Editing an antibody Fv against ribosomal protein uS8

The target was bacterial uS8, an RNA-binding protein of the small ribosomal subunit. The modelled site spanned helix, strand and loop, with acidic and basic side chains close together.

Target sequence: MMTDPISDMLARIRNAALARHDRAEMPHSHVKQHIAAVLKAEGFLDDVRVSEGEGRKTLTLVMRYGRDRASAIDGVRRISAPGRRVYVRFDRIPRVRSGMGISILSTSRGVMTDRQAREQRVGGELLCEVW

Starting Fv: VH: EVQLVQSGAEVKKPGSSVKVSCKASGYNFLRFSISWVRQAPGQGLEWMGEIDTQKGKAYYAQKFQGRVTITADESTSTAYMELSSLRSEDTAVYYCARGPFLSDYFLYWGQGTLVTVSS VL: NFMLTQPHSVSESPGKTVTISCTRSSGSITSSNVQWYQQRPGSAPTTVIYRDSIRHSGVPDRFSGSIDSSSNSASLTISGLKTEDEADYYCQSYDSSFKTLVFGGGTKLTVL

Co-folded model of the target and the binder:
């Protein structure tokens, strides 16, 4: 709840993928929305939606499945967490699944992938990995 | 915001070829396929083929095998469809559309490119 | 190849509900997902429904998609019809035997 909203987001994503649900829902935040936008642009999600009801914003992720109903997401992992933050320089960002997955970083230029961070030569907080 | 922007209208003679481009933006070009769908005047939609942009491998509907070539250029995030040996019945609007690899659905469409084949 | 058969045209008054059918000629309608696209005159198609029943972003709740395995068909239902809904509608599915995407013939919806 208050300990690590990004870990909660990742758990909801993993659970939705395992259960083959069409959607994963969670309380909205700007950082979650930015992470979701990266996931959508990288082909891990079909869509990202924000809705508001009764004074609360909800972030909805539309899960992506292939023709054989396999999830586009095989796994997720939280890297930097409250109590142990992880920062990396752009040239030290590890590859995820030999390039088949991504890392998501919070940088001075925004939330972006490991590829984007290397191209822009910016380091930052290594938030999570998705494959 | 995902955008697919196609090249402009073309007028071609029978027997010639046409190459239509589809420039993609707002997403990782190598994570999604690009399909080509055409629509003759007053007719329905017809799938022509697709390209796996990561592998550069194209797949074609049997009707178009041998006449259509679909390619992609990662450096410009642009897909191309070339149709050869044009006939008057190839007069149509040609659309590009984006879907996941080996997917059966499209969420984004280009604006269309009118190709007119006249003798 | 299988075919997807749609009525050529349907019409209905504003505020009413219309259902556009899409019947698969061979093999089961449930063996592949069904998509629905809207095309207004002079415009590119846009996606309304994909994966049988999922509305694409920005599509009003009055659009819904469903599957009826007993009649081997899919349906697009539009409630609360508005004049802006007047368009051609195409269903589409995947033929795994021929590895091709199949479109229905299209349905012209007129809102009178």
């Amino acid at each position: 709840m208050m300990t690590d909203p990004i870990s909660d987001m990742l758990a909801r994503i993993r659970n939705a993928a395992l259960a083959r649900h069409d959607r994963a829902e969670m309380p909205h935040s700007h950082v979650k929305q930015h992470i979701a936008a990266v996931l959508k642009a990288e082909g891990f999600l079909d869509d990202v939606r924000v809705s508001e009801g009764e004074g609360r914003k909800t972030l909805t992720l539309v899960m992506r499945y292939g023709r054989d109903r396999a999830s586009a997401i095989d796994g997720v992992r939280r890297i930097s967490a409250p109590g142990r933050r992880v920062y990396v320089r752009f040239d030290r960002i590890p590859r995820v699944r030999s390039g088949m997955g991504i890392s998501i970083l919070s940088t001075s230029r925004g939330v972006m992938t490991d590829r984007q961070a290397r191209e822009q030569r910016v380091g930052g907080e290594l938030l999570c990995e998705v494959w | 915001e995902v955008q697919l922007v196609q090249s402009g209208a073309e007028v071609k003679k029978p027997g010639s070829s046409v190459k239509v481009s589809c420039k993609a933006s707002g997403y990782n070009f190598l994570r999604f396929s690009i399909s080509w769908v055409r629509q003759a005047p007053g007719q329905g939609l017809e799938w022509m083929g697709e390209i796996d942009t990561q592998k550069g491998k194209a797949y074609y509907a049997q009707k178009f095998q041998g006449r259509v070539t679909i390619t992609a250029d990662e450096s410009t995030s642009t897909a191309y469809m070339e149709l050869s040996s044009l006939r008057s019945e190839d007069t149509a609007v040609y659309y590009c559309a984006r879907g996941p690899f080996l997917s059966d659905y499209f969420l984004y469409w280009g604006q269309g490119t009118l190709v007119t084949v006249s003798s | 190849n299988f075919m997807l058969t749609q009525p050529h045209s349907v019409s209905e008054s504003p505020g009413k509900t219309v259902t556009i059918s899409c019947t698969r000629s061979s093999g089961s309608i449930t063996s592949s997902n069904v998509q629905w696209y809207q095309q207004r005159p002079g415009s590119a198609p846009t996606t309304v429904i994909y994966r049988d029943s999922i509305r694409h972003s920005g599509v009003p709740d009055r659009f819904s998609g469903s599957i009826d395995s007993s009649s081997n068909s899919a349906s697009l239902t539009i409630s609360g019809l508005k004049t802006e809904d007047e368009a051609d509608y195409y269903c589409q599915s995947y033929d795994s035997s021929f590895k091709t995407l199949v479109f229905g013939g299209g349905t012209k919806l007129t809102v009178l």

Every structure and every effect on binding described here was computed, and none was measured. Residues are numbered sequentially along each chain, without an antibody numbering scheme. Binder residues are marked VH or VL.

In the starting model, CDR-H1 lay against target Ala41, Glu42 and Gly43, CDR-H3 reached target Lys40, Asp46, Arg64 and Arg67, and CDR-L2 met target Asp22, Asp46 and Arg49. Each mutant was made from, and compared with, the best design so far, called the reference.

1. With VH Arg31→Ser, the binder was predicted to bind the target less avidly. The arginine had rested against target Glu42, formed a salt bridge with it, and hydrogen-bonded to the backbone of target Glu42 and Met100. The mutant could not be placed reliably, but a short, neutral serine probably lacked both the reach and the charge to do the same. The starting design remained the reference.

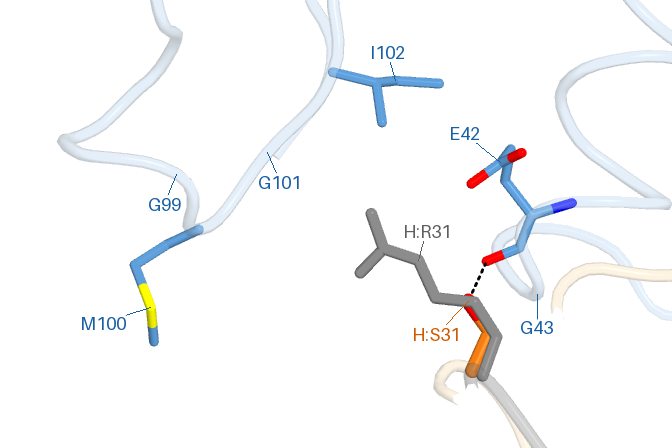
VH Arg31→Ser, with the old side chain in gray, the new one in orange, and target residues including Glu42 and Met100 in blue. The close-ups each come from a single predicted structure, whose polar contacts are dashed; a bond that most other predictions lack is treated as absent in the text.

2. VH Ser103→Glu/VH Tyr105→Gly, when placed in the reference, seemed highly unfavorable to predicted binding. The serine had made a backbone hydrogen bond with target Arg67, while the tyrosine had lain against target Asp46 and hydrogen-bonded to it. No dependable pose emerged for the mutant. Glycine removed the ring and may have loosened the loop, although the loss could not be assigned to either edit alone.

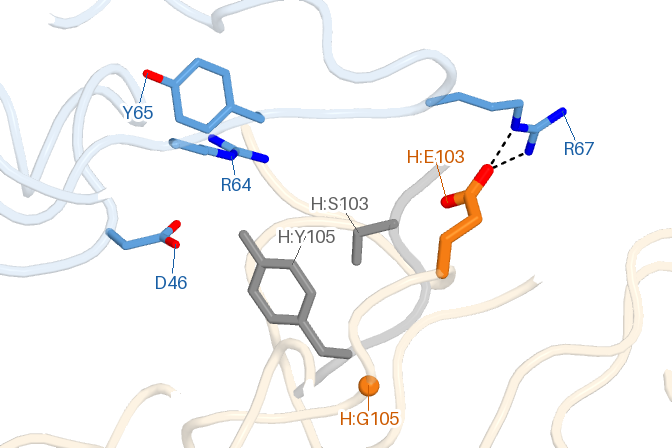
VH Ser103→Glu/VH Tyr105→Gly beside target Asp46, Arg64, Tyr65 and Arg67.

3. The binder with VH Ser103→Asp/VH Leu107→Ile was expected to bind far less avidly than the reference. The serine had shared a backbone hydrogen bond with target Arg67, and the leucine had only grazed target Asp46. Their replacements could not be located with confidence. An acid near an arginine looks attractive, yet both mutants with an acid at VH position 103 fared badly, each with a second edit clouding the cause.

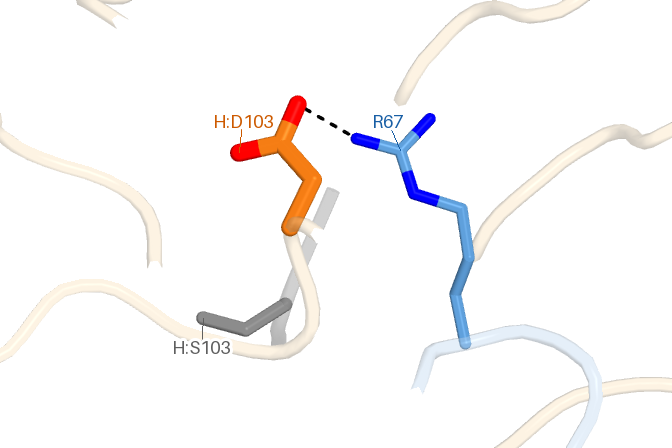
VH Ser103→Asp beside target Arg67.

4. In the calculations, VH Leu107→Lys/VL Leu101→Gln appeared to compromise binding severely. The VH leucine had just brushed target Asp46, and the VL leucine target Arg67. Such faint contacts did not explain the loss, and the mutant's placement was uncertain. Polar replacements may have disturbed packing within the Fv itself.

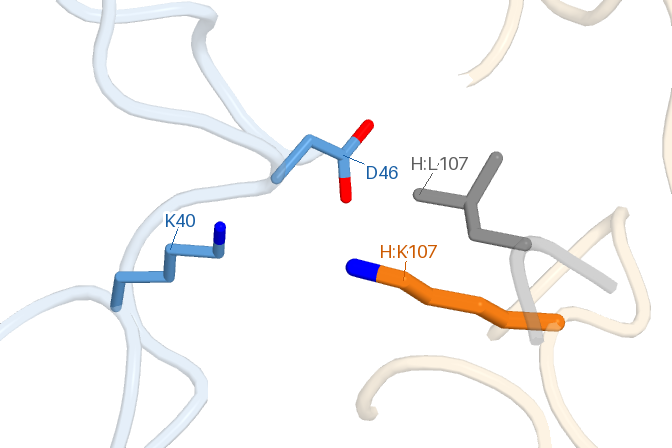
VH Leu107→Lys with target Lys40 and Asp46.

5. With VH Phe32→Leu/VH Asp104→Tyr, the modelled binder held the target much less avidly. The phenylalanine had covered target Gly43, and the aspartate had been in marginal contact with target Arg67. Glycine leaves backbone exposed for a flat ring to lie on, so leucine may have fitted less well, while tyrosine removed a charge complementary to the arginine. Without a trustworthy pose or separate edits, both explanations stayed open.

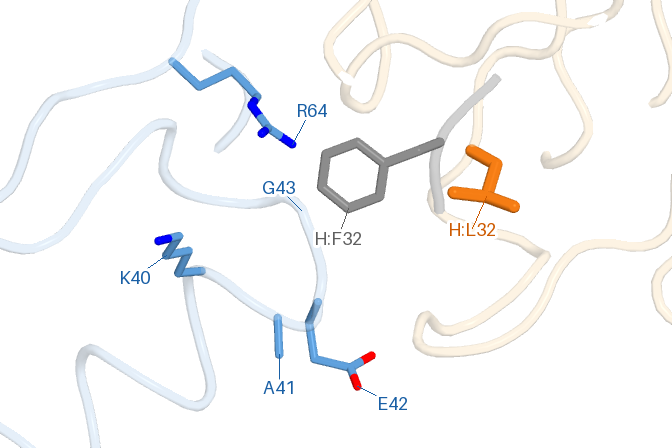
VH Phe32→Leu near target Ala41, Glu42, Gly43 and Arg64.

6. Placed in the reference, VH Tyr105→Gly/VH Tyr108→Phe seemed very unfavorable to computed binding. The first tyrosine had packed against and hydrogen-bonded to target Asp46, and the second had hydrogen-bonded to target Lys40. The mutant, which lacked one ring and both hydroxyls, found no convincing position. The same glycine edit had now appeared in two large losses, which cast suspicion on it without isolating it.

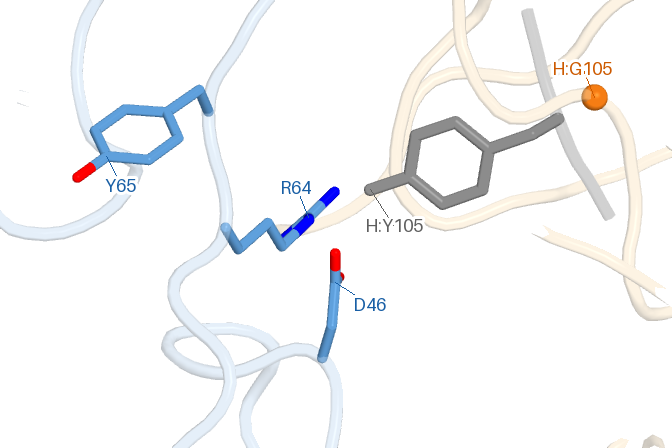
VH Tyr105→Gly with target Asp46, Arg64 and Tyr65.

7. The binder with VH Arg31→Tyr was predicted to bind far less avidly than the reference, still the starting design. Tyrosine offered bulk and a hydrogen-bonding group, but could not replace the salt bridge to target Glu42, and its own contacts remained uncertain. Together with the serine result, this suggested that the position needed positive charge as well as reach.

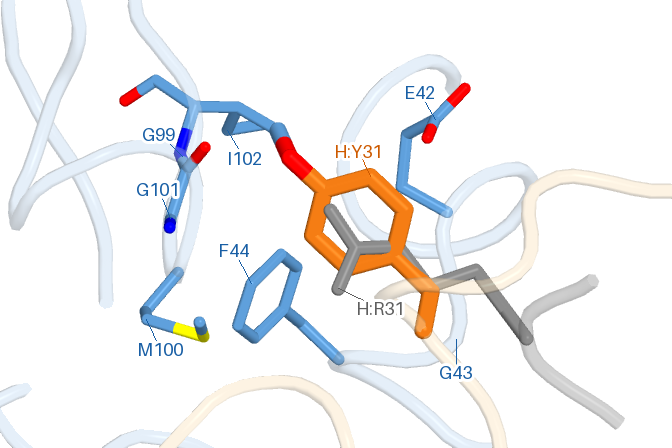
VH Arg31→Tyr among target residues including Glu42, Phe44 and Met100.

8. By the prediction, VH Leu102→Asp appeared to boost binding greatly. The leucine had leaned on target Arg67 and made a backbone hydrogen bond with it. Aspartate made a backbone-to-backbone hydrogen bond with that arginine and added a salt bridge. A carboxylate probably suited the positively charged guanidinium group better than a hydrocarbon had. This mutant became the reference.

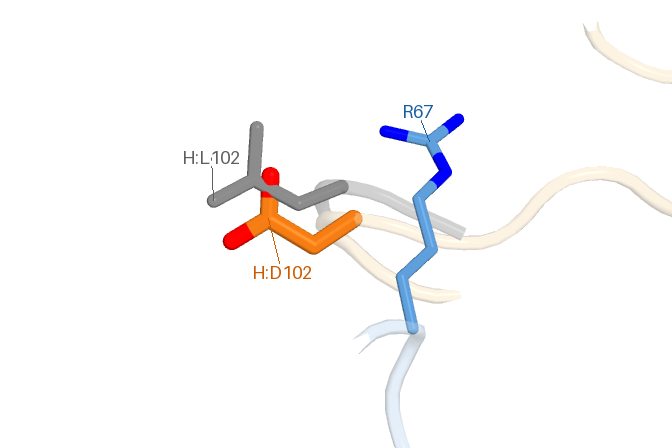
VH Leu102→Asp beside target Arg67.

9. With VL Arg51→Ile, the binder was expected to hold the target far less avidly. The arginine had formed salt bridges with target Asp22 and Asp46 and a hydrogen bond to the backbone of target Met63. Isoleucine merely skimmed target Tyr65, presumably leaving the acidic patch without a countercharge. The bridge from VH Asp102 to target Arg67 also disappeared, so the effect reached the other chain.

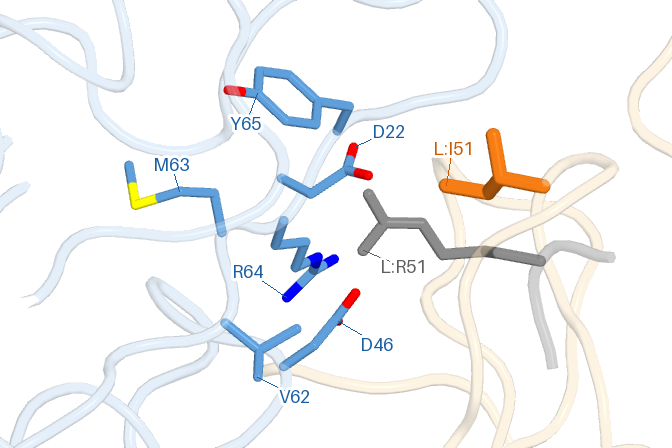
VL Arg51→Ile near target Asp22, Asp46, Met63 and Tyr65.

10. VH Leu107→Pro/VL Tyr50→Asn, introduced into the reference, seemed strongly unfavorable to modelled binding. The leucine had scarcely reached target Asp46, whereas the tyrosine, a framework residue, had packed against it. The new complex was too uncertain to read. Proline may have distorted CDR-H3, the smaller asparagine may have left a gap, or both.

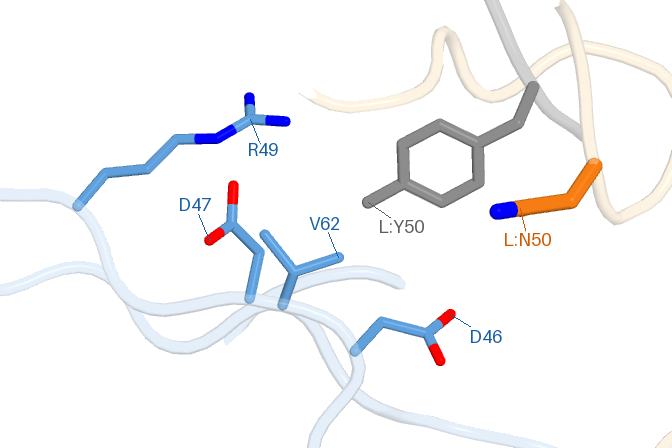
VL Tyr50→Asn with target Asp46, Asp47, Arg49 and Val62.

11. The binder with VL Tyr50→Glu was computed to bind much less avidly than the reference. This time the ring that had rested on target Asp46 was replaced on its own. No reliable pose resulted, but glutamate would have brought negative charge close to target Asp46 and Asp47, plausibly adding repulsion to the lost packing.

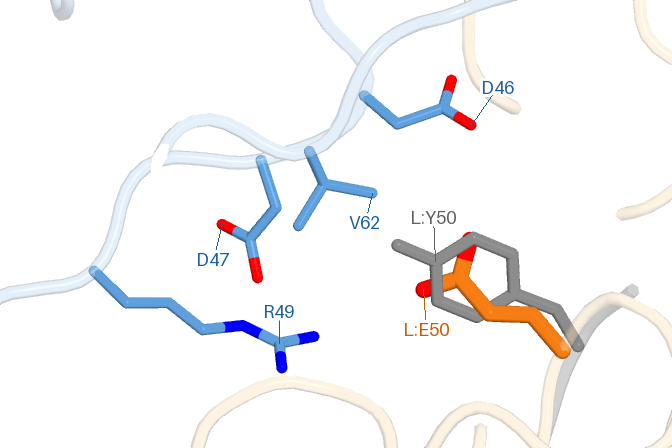
VL Tyr50→Glu, laid onto the earlier design's pose, with target Asp46, Asp47, Arg49 and Val62.

12. As modelled, VH Leu107→Asn/VL Arg55→Glu appeared to compromise binding. The glutamate kept the backbone hydrogen bond to target Arg49, as main-chain bonds can despite a charge reversal. The asparagine lost the leucine's light contact with target Asp46, and VH Tyr105 stopped packing there too. That indirect change may have mattered, but neither edit could be singled out, and both were dropped.

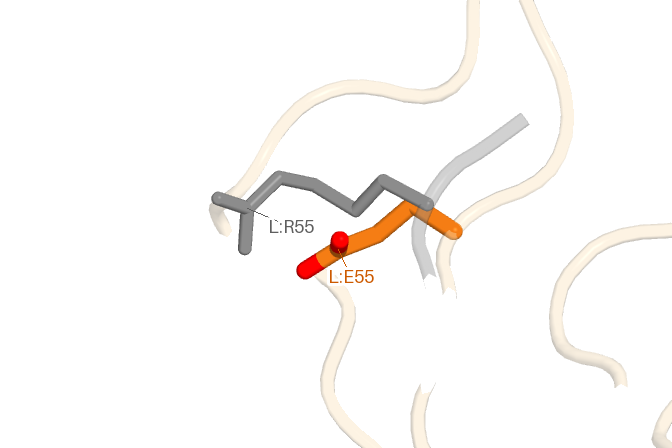
VL Arg55→Glu, with no target residue close enough to be drawn.

13. With VH Phe101→Lys/VL Asn33→Thr, the binder was predicted to bind the target more avidly. The phenylalanine had hardly met target Arg64, whereas the lysine made a backbone hydrogen bond with it, and VH Asp104 gained a salt bridge to target Arg67. Neither residue at VL position 33 held a lasting target contact. CDR-H3 may have settled into a better position, although an indirect contribution from the VL edit could not be excluded. Both edits joined VH Asp102 in the new reference.

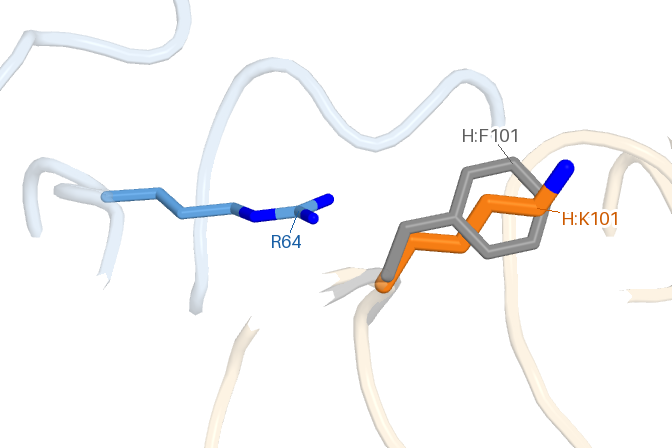
VH Phe101→Lys beside target Arg64.

14. VH Lys101→Ser/VH Phe106→Ile, when placed in the reference, seemed largely inconsequential for predicted binding. The serine lost the backbone hydrogen bond to target Arg64 and only brushed target Arg64 and Arg67. VH position 106 had no consistent target contact before or after. Meanwhile VH Asp102 gained a salt bridge to target Arg64, perhaps offsetting the lost bond. The reference was kept.

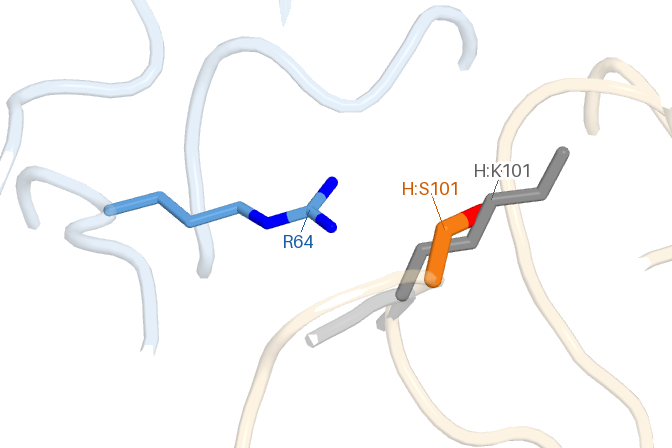
VH Lys101→Ser beside target Arg64.

15. The binder with VH Tyr27→Arg was expected to bind far less avidly than the reference. The tyrosine had sat against target Ala41, but the arginine lay on target Gln116 instead. VH Asn28 lost its backbone bond to target Ala41, VH Arg31 its salt bridge to target Glu42, and VH Lys101 its backbone bond to target Arg64. New contacts linked VH Asn28 to the backbone of target Glu42, VH Arg31 to target Phe44, and VH Glu50 to target Arg67, but apparently did not compensate. The tyrosine had probably helped hold CDR-H1 in register, and it was retained.

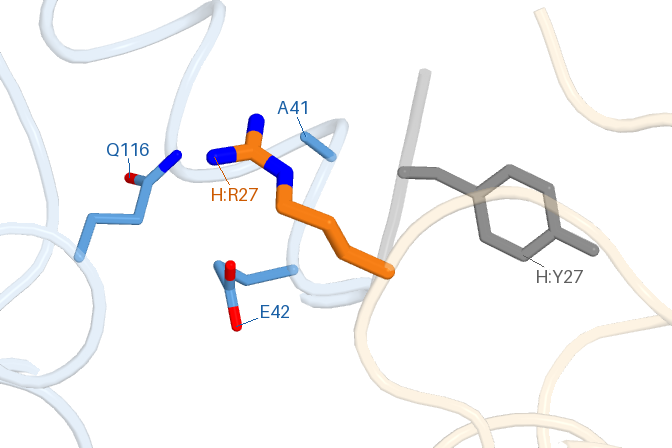
VH Tyr27→Arg with target Ala41, Glu42 and Gln116.

The best design overall was mutant 13, which carried VH Phe101→Lys/VH Leu102→Asp/VL Asn33→Thr and was predicted to bind far better than the start.

Final Fv: VH: EVQLVQSGAEVKKPGSSVKVSCKASGYNFLRFSISWVRQAPGQGLEWMGEIDTQKGKAYYAQKFQGRVTITADESTSTAYMELSSLRSEDTAVYYCARGPKDSDYFLYWGQGTLVTVSS VL: NFMLTQPHSVSESPGKTVTISCTRSSGSITSSTVQWYQQRPGSAPTTVIYRDSIRHSGVPDRFSGSIDSSSNSASLTISGLKTEDEADYYCQSYDSSFKTLVFGGGTKLTVL

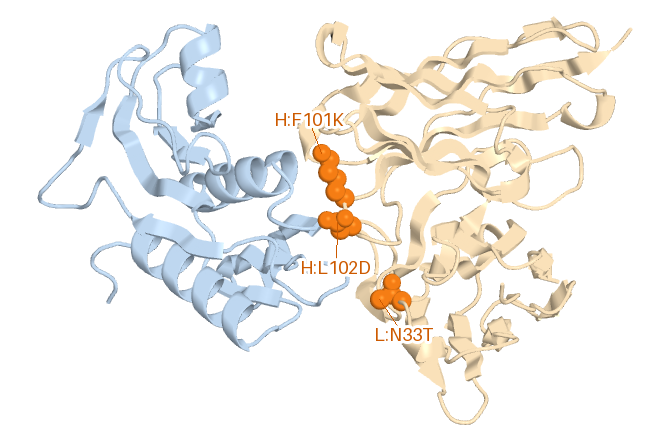
The final complex, with the target in pale blue, the binder in pale orange, and side chains that differ from the start as orange spheres.

For this target, the predictions favored matching charge patch by patch: arginine at VH 31 for target Glu42, arginine at VL 51 for target Asp22 and Asp46, and aspartate at VH 102 and 104 by the target's Arg64 and Arg67 loop. VH Asp102 gave the only gain traceable to a single edit, although in the final model it was VH Asp104 that bridged to target Arg67. VH 101 appeared more tolerant, as designs with lysine or serine fared similarly, each introduced with another edit.

The predictions also favored keeping tyrosine at VH 27 against target Ala41 and at VL 50 against target Asp46. Paired edits gave weaker support for keeping VH Phe32, Ser103, Tyr105, Leu107 and Tyr108. The changes to avoid were neutral replacements for the two salt-bridging arginines, loss of the aromatic rings that packed against the target, and an acid facing target Asp46.